Changing a nanobody against an FeS cluster biogenesis protein

The starting design is a nanobody (VHH) set against a helix and the neighbouring loops and strands of an FeS cluster biogenesis domain-containing protein from Bacilli. All structures and binding outcomes here are computed, and none has been checked by experiment.

Target sequence: MELTFSDAVIQKLNHYLKADTKIVLDFDDGVGPFSDAATCTLDASFNLDFVRPDQLTDEFNDTIKSNLGTVYVKKYSKDQMNPKMVMELNPKNLTYVLKGDSGILDENVQVINLQNQ

Starting nanobody: QVQLVETGGGLVQTGGSLRLSCKASGRPLSIFVMGWFRQAPGKERDFVAKISRSGSSTTYADSVKGRFTISRDNASNMVYLLMNNLKPEDTAVYYCAATYLIEGGLTGVEDYQYWGQGTQVTVSS

This is the structural model for those sequences.
């Protein structure tokens, strides 16, 4: 399972990318320390989180490969993913779009830098 | 997808200086960590220096520390290696390299996805 970040996305995210940065692709179902959902699964969507190594918790128990390195995921969230995925920037509104082989998986991925907590 | 072309190699006397240039084309340089490697005759390709995407952090091999300076100009898609106080053991083919990876280290050949053809540096005694 692979995630490719487009050049435009990498350029926009550059200032979050430190040598020890861990990347999390979180299907935000209200579970885990990085949830932005108000404990309601009806608002579930993908978050792309940038965290320190010490912030990474046990529910992120699986990985996928990417062109930026390892991406951490909740193992069961792979059911919401495709074998090959791309994260792109919508040029009209500058939102982050997660695409898979089956089409668009999320039109507005929330990008969250948690490293300064 | 990205092409890297090194220039500036040549013959130089011991104690001399040389500046290598690496021009990237096809993609913005700013998305890559950039490195210089070198390969002496009969040896493996060894790490020389790397520079972060923004240019704010640099790392050098111990053998070149204090003599070599890596820099980048993302606006012109250029990476440089300024080599001062050159020694005969610096004689090698020098390669510019690029990687997307953010994981630590990035001093191994296997960490870099894109490579130039190299430029020869020969330091005479």
């Amino acid at each position: 399972m692979e995630l490719t970040f487009s050049d435009a996305v990498i350029q926009k995210l550059n200032h979050y990318l430190k040598a020890d940065t861990k990347i999390v692709l979180d299907f935000d179902d209200g579970v885990g320390p990085f949830s932005d959902a108000a404990t309601c699964t009806l608002d579930a969507s993908f978050n792309l989180d940038f965290v320190r190594p010490d912030q990474l918790t046990d529910e992120f128990n699986d990985t996928i490969k990417s062109n930026l390195g390892t991406v951490y995921v909740k193992k069961y969230s792979k059911d919401q993913m495709n074998p090959k995925m791309v994260m792109e920037l919508n040029p009209k509104n500058l939102t982050y779009v997660l695409k898979g082989d089956s089409g668009i998986l999320d039109e507005n991925v929330q990008v969250i830098n948690l490293q300064n907590q | 997808q990205v092409q890297l072309v090194e220039t500036g190699g040549g013959l130089v006397q011991t104690g001399g200086s040389l500046r290598l240039s690496c021009k990237a084309s096809g993609r913005p340089l700013s998305i890559f960590v950039m490195g210089w490697f070198r390969q002496a005759p009969g040896k493996e390709r060894d790490f020389v220096a790397k520079i972060s995407r923004s240019g704010s952090s640099t790392t050098y091999a111990d053998s070149v520390k204090g003599r070599f300076t890596i820099s980048r100009d993302n606006a012109s898609n250029m990476v440089y290696l300024l080599m001062n106080n050159l020694k005969p053991e610096d004689t090698a083919v020098y390669y510019c390299a690029a990687t997307y990876l953010i994981e630590g280290g990035l001093t191994g050949v296997e960490d870099y996805q894109y490579w130039g053809q190299g430029t020869q540096v020969t330091v005479s005694s």

Residues are numbered sequentially along each chain, not by an antibody scheme. The nanobody's CDR1 follows the target's helix: R27 forms a salt bridge with target D7, P28 rests against Q11, S30 makes a backbone hydrogen bond to N14, and I31 lies across D7, I10 and Q11. From CDR2, R53 leans on target N14. In CDR3, Y100 touches target I10 and N67, while I102 nestles among target L17, T21 and I23 and shares a backbone hydrogen bond with L68. Beside it, E103 touches target G69 and hydrogen-bonds to T70. The baseline is always the best design so far, beginning with this one.

What does P28->V + S30->Q + S54->D do to the starting design? Predicted binding is improved. The longer Q30 keeps the backbone hydrogen bond to target N14 and also reaches Q11, whereas V28 only grazes Q11, where proline had rested. Neither serine nor aspartate at binder position 54 has a lasting contact. The added reach of glutamine may help, but no one change can take the credit. All three enter the baseline.

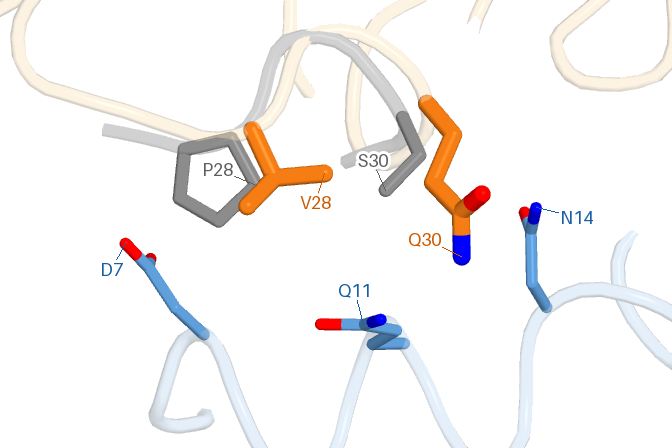
S30->Q and P28->V are shown with target D7, Q11 and N14, with old side chains gray, new ones orange and target residues blue. Here and below, any dashes link polar atoms that lie close in one sampled model; the description keeps to bonds found in a majority of the models.

How does V28->P + Q30->S + R53->L fare? It is predicted to bind far worse, so the baseline stands. The design restores the original CDR1, giving up the glutamine that meets target Q11, and replaces the arginine beside target N14. It has no reliable placement on the target, so its new contacts cannot be read.

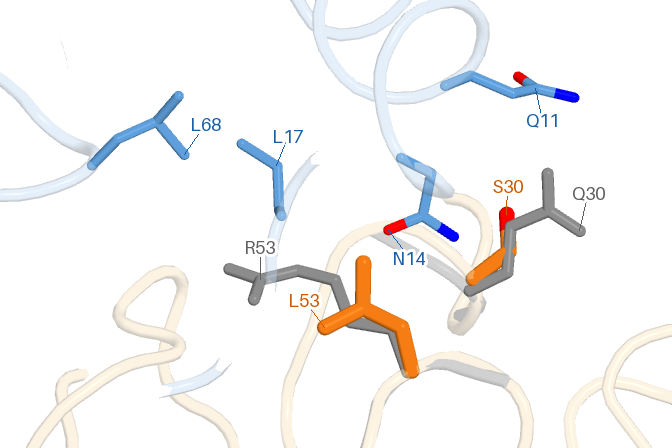
R53->L and Q30->S are laid onto the baseline's pose near target Q11, N14, L17 and L68.

What happens with V28->P alone? The modelled interface deteriorates sharply, and valine stays. V28 only brushes target Q11, and proline sits against that residue in the starting design, yet here the nanobody's position becomes uncertain. The contacts do not explain the loss.

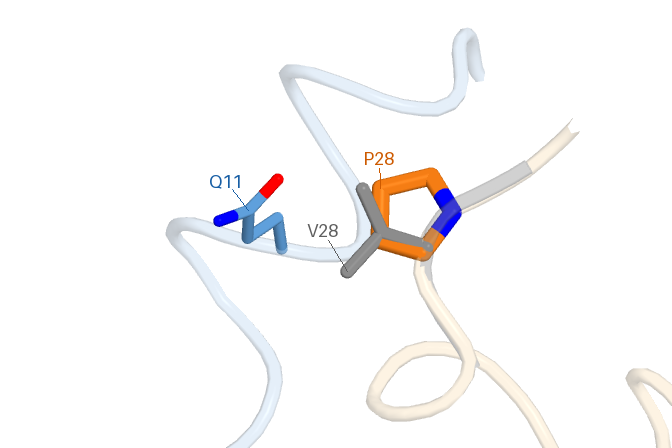
V28->P is overlaid on the baseline's pose beside target Q11.

What follows from R27->K + I31->F + I102->N? Predicted binding is greatly reduced, with no dependable bound arrangement, and the changes are dropped. Lysine keeps the charge that pairs with target D7 but alters its geometry. Phenylalanine puts a ring where I31 fits against the target's helix, and asparagine puts a polar group where I102 meets the hydrophobic target residues L17 and I23. Any of these could be responsible.

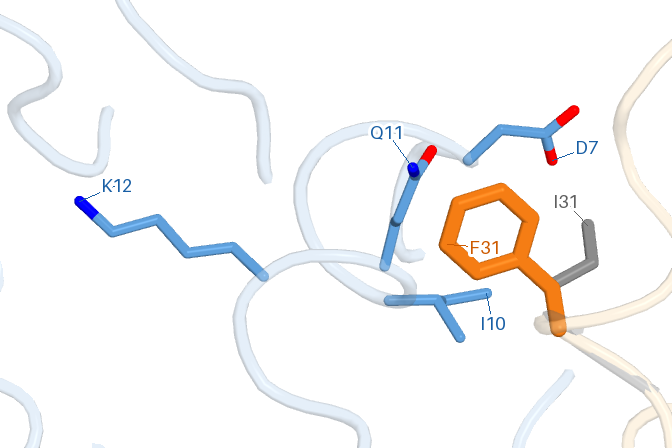
I31->F is laid onto the baseline's pose with target D7, I10, Q11 and K12.

How does R53->L behave by itself? It is expected to reduce affinity substantially, and the baseline keeps arginine. R53 lies against target N14, and leucine is shorter and uncharged. With no trustworthy placement for this design, it is unclear whether either difference matters.

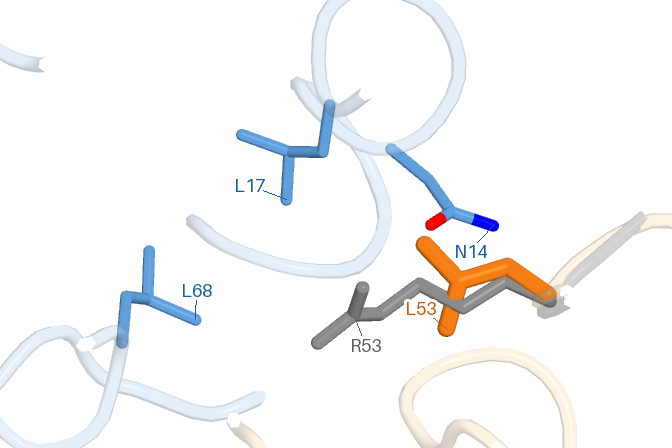
R53->L is superimposed on the baseline's pose near target N14, L17 and L68.

What is the effect of Y100->Q? This design is predicted to bind much worse and is set aside. In the baseline, Y100 hydrogen-bonds to target D7 and lies against I10 and N67. Glutamine can form hydrogen bonds but lacks the broad ring, which may be needed in this setting. Where the altered nanobody would sit is unresolved.

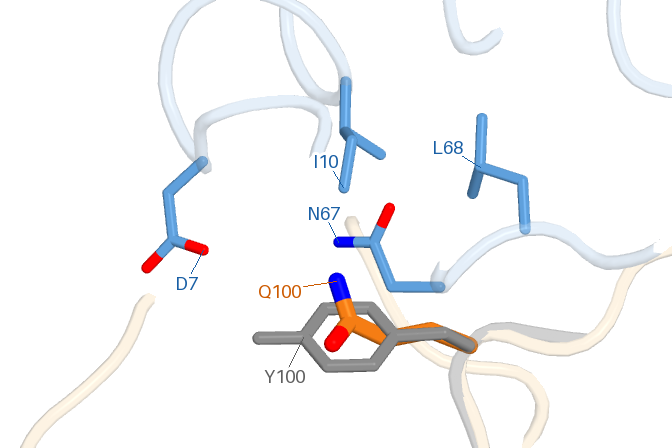
Y100->Q is laid onto the baseline's pose among target D7, I10, N67 and L68.

Where does R27->Y + Q30->N + E103->Q lead? Predicted binding is reduced, and the baseline holds. The changes remove the charges behind the salt bridges from R27 to target D7 and from E103 to target K22, and they shorten the side chain lying against target Q11. Lost charge pairing is a plausible cause, though the changes come together and the resulting pose is uncertain.

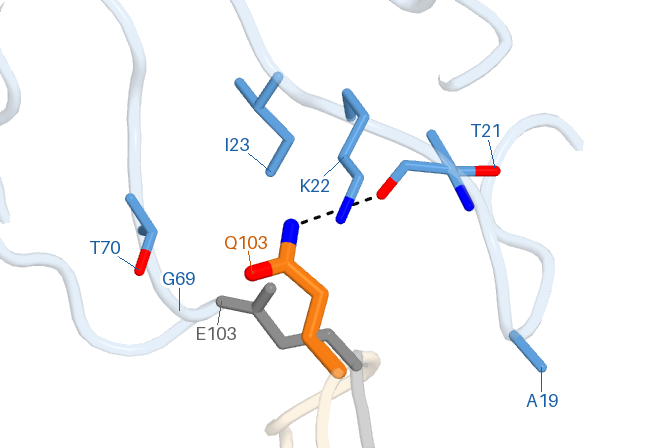
E103->Q is shown with target A19, T21, K22, I23, G69 and T70.

What comes of V28->P + R53->L + Y100->Q? The modelled interface improves, and all three changes join the baseline. P28 settles against target Q11, which valine only skimmed. L53 keeps the contact with target N14 and adds L17, a natural partner for a hydrophobic side chain. Q100 exchanges tyrosine's contacts with target D7, I10 and N67 for a hydrogen bond to N67. Elsewhere, binder S56 gains a hydrogen bond to target K18, E103 gains contact with target G69, and I102 loses touch with target T21.

Each of these changes, made alone on the same baseline, greatly reduces predicted binding. Together they may let the nanobody settle in a slightly different way that none supports separately. Their effects cannot simply be added up.

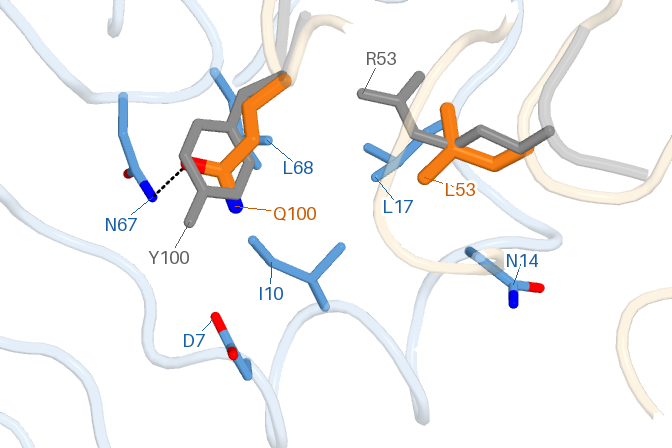
Y100->Q and R53->L are shown with target D7, I10, N14, L17, N67 and L68.

How does the new baseline respond to I102->F? Predicted binding falls steeply, so isoleucine remains. I102 fits among target L17, I23 and L68 while its backbone bonds to that of L68. Phenylalanine is also hydrophobic, but its larger, rigid ring may not fit there without disturbing that bond. No clear binding position emerges.

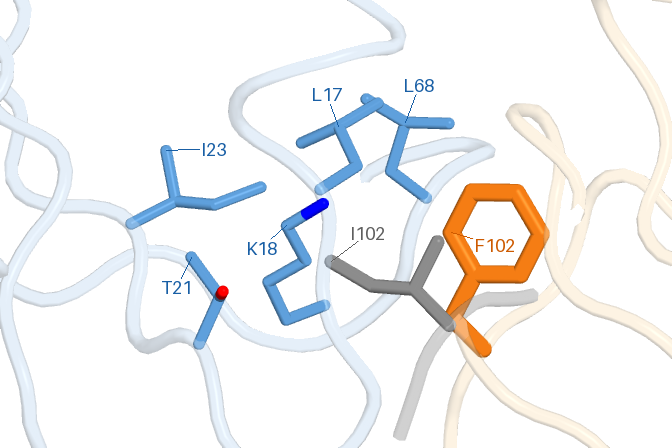
I102->F is overlaid on the baseline's pose with target L17, K18, T21, I23 and L68.

What about I31->V + L53->D + I102->L? The modelled interface deteriorates badly, leaving no credible pose, and nothing is carried forward. Valine offers less surface to target D7, I10 and Q11, aspartate brings a charge next to target L17, and leucine shifts the side-chain branch at binder position 102. Each could weaken the fit, but their shares cannot be separated.

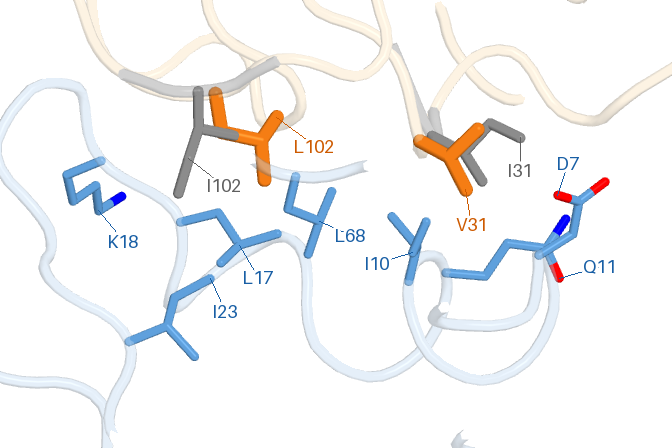
I102->L and I31->V are laid onto the baseline's pose with target D7, I10, Q11, L17, K18, I23 and L68.

What does P28->A do? It is expected to reduce affinity greatly, and proline is retained. Proline both touches target Q11 and restricts the backbone of CDR1. Alanine offers less surface and more freedom, which may be why this design cannot be placed reliably.

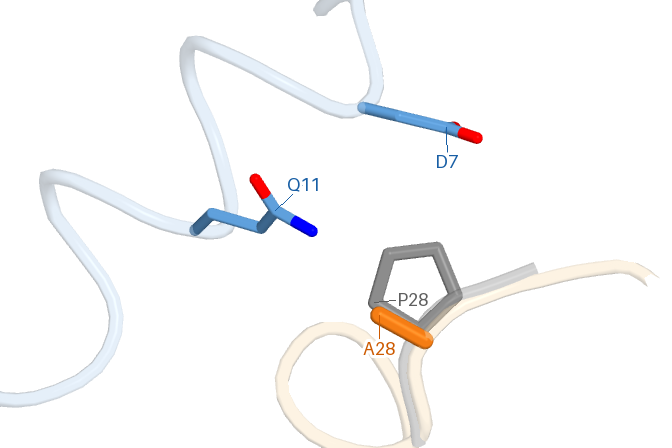
P28->A is superimposed on the baseline's pose beside target D7 and Q11.

How does I102->Y compare with the baseline? It is predicted to bind far worse, with no settled position, and is discarded. Like phenylalanine, tyrosine brings an aromatic ring to the spot that isoleucine fills among target L17, I23 and L68. The two results suggest that this patch is selective about size and shape.

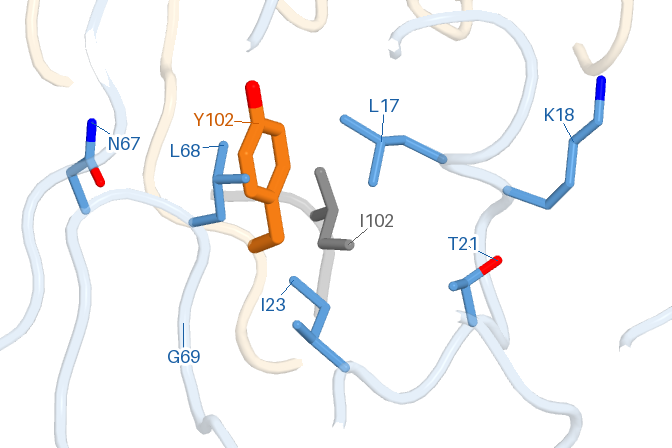
I102->Y is laid onto the baseline's pose with target L17, K18, T21, I23, N67, L68 and G69.

What results from Y112->W, further along CDR3? Predicted binding is improved, and W112 enters the baseline. Neither residue makes steady contact with the target, so the contacts do not account for the gain. The larger ring might support the shape of CDR3, but that is conjecture.

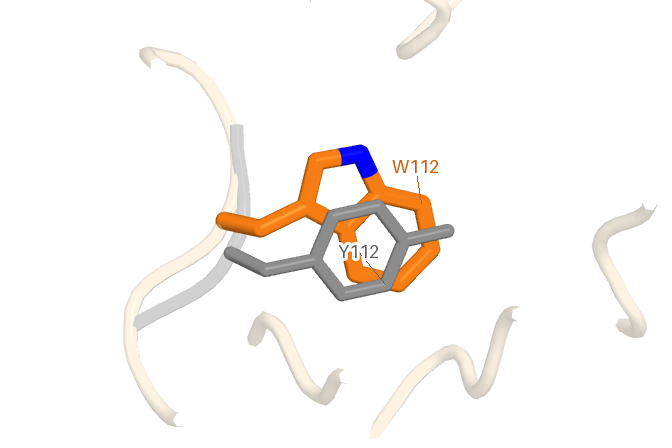
Y112->W is shown with no target residue close enough to be drawn.

How does I31->V + L53->F + E103->L turn out? The modelled interface deteriorates severely, and the baseline is kept. Valine trims the side chain lying on the target's helix, and phenylalanine adds bulk beside target N14 and L17. Leucine has no polar side-chain atoms to take over glutamate's hydrogen bonding at target T70. Without a dependable pose, none can be singled out.

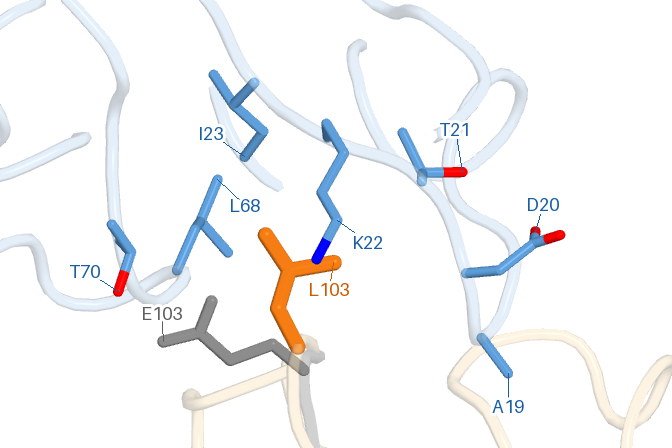
E103->L is shown with target A19, D20, T21, K22, I23, L68 and T70.

What is the outcome of F32->Y + Q100->F + E103->I? Predicted binding is much reduced, the placement is uncertain, and the changes are not kept. Binder F32 has no stable target contact to lose, but Q100 hydrogen-bonds to target N67 and E103 to target T70. Replacing both with nonpolar side chains may explain the loss, although an effect of Y32 cannot be excluded.

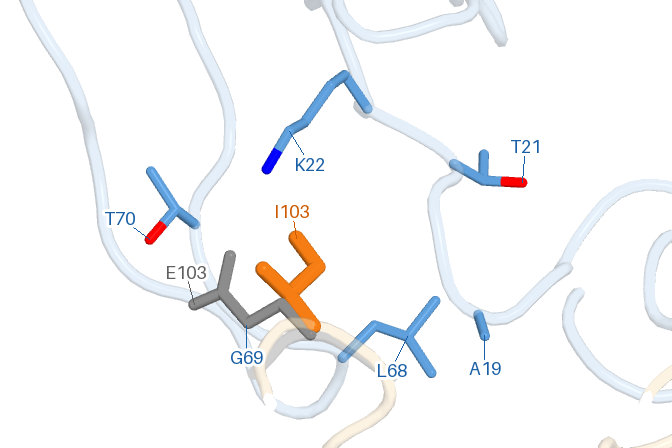
E103->I is overlaid on the baseline's pose with target A19, T21, K22, L68, G69 and T70.

The best design overall is the starting nanobody with S30->Q + R53->L + S54->D + Y100->Q + Y112->W, and with its original proline back at position 28. It is predicted to bind far better than the start, with moderate confidence in the modelled interface. In this complex, binder D54, which had no lasting contact when introduced, lies against target H15 and forms a salt bridge with K18.

Final nanobody: QVQLVETGGGLVQTGGSLRLSCKASGRPLQIFVMGWFRQAPGKERDFVAKISLDGSSTTYADSVKGRFTISRDNASNMVYLLMNNLKPEDTAVYYCAATQLIEGGLTGVEDWQYWGQGTQVTVSS

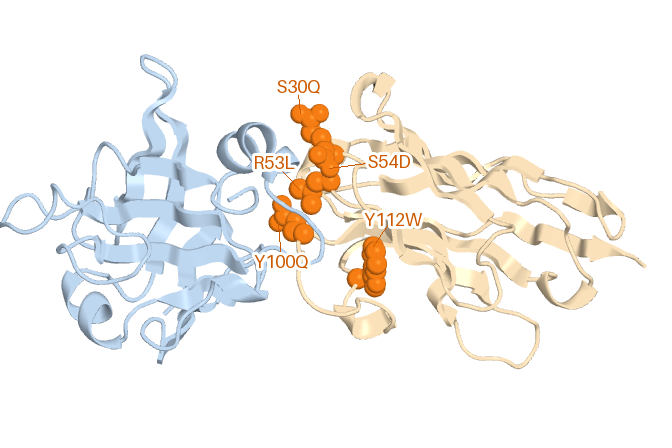
The whole final complex is shown with the target pale blue, the binder pale orange and the side chains that differ from the start as orange spheres.

Along the target's helix, the predictions favor a binder with a positive R27 opposite D7, P28 and Q30 against Q11, and a branched, hydrophobic I31 across D7, I10 and Q11. In CDR2, they favor L53 beside target N14 and L17, with acidic D54 and polar S56 facing K18. In CDR3, they favor Q100 bonding to target N67, I102 against target L17 and L68 with its backbone hydrogen bond intact, and E103 bonding to target T70. Binder W112 appears to help indirectly.

The predictions argue most directly against aromatic rings at binder position 102 and alanine at 28. Replacing I31 or removing the charge of E103 also looks unfavorable, though only combined changes test this. Finally, P28, L53 and Q100 are favored as a set, so a side chain should be judged together with the others at the interface.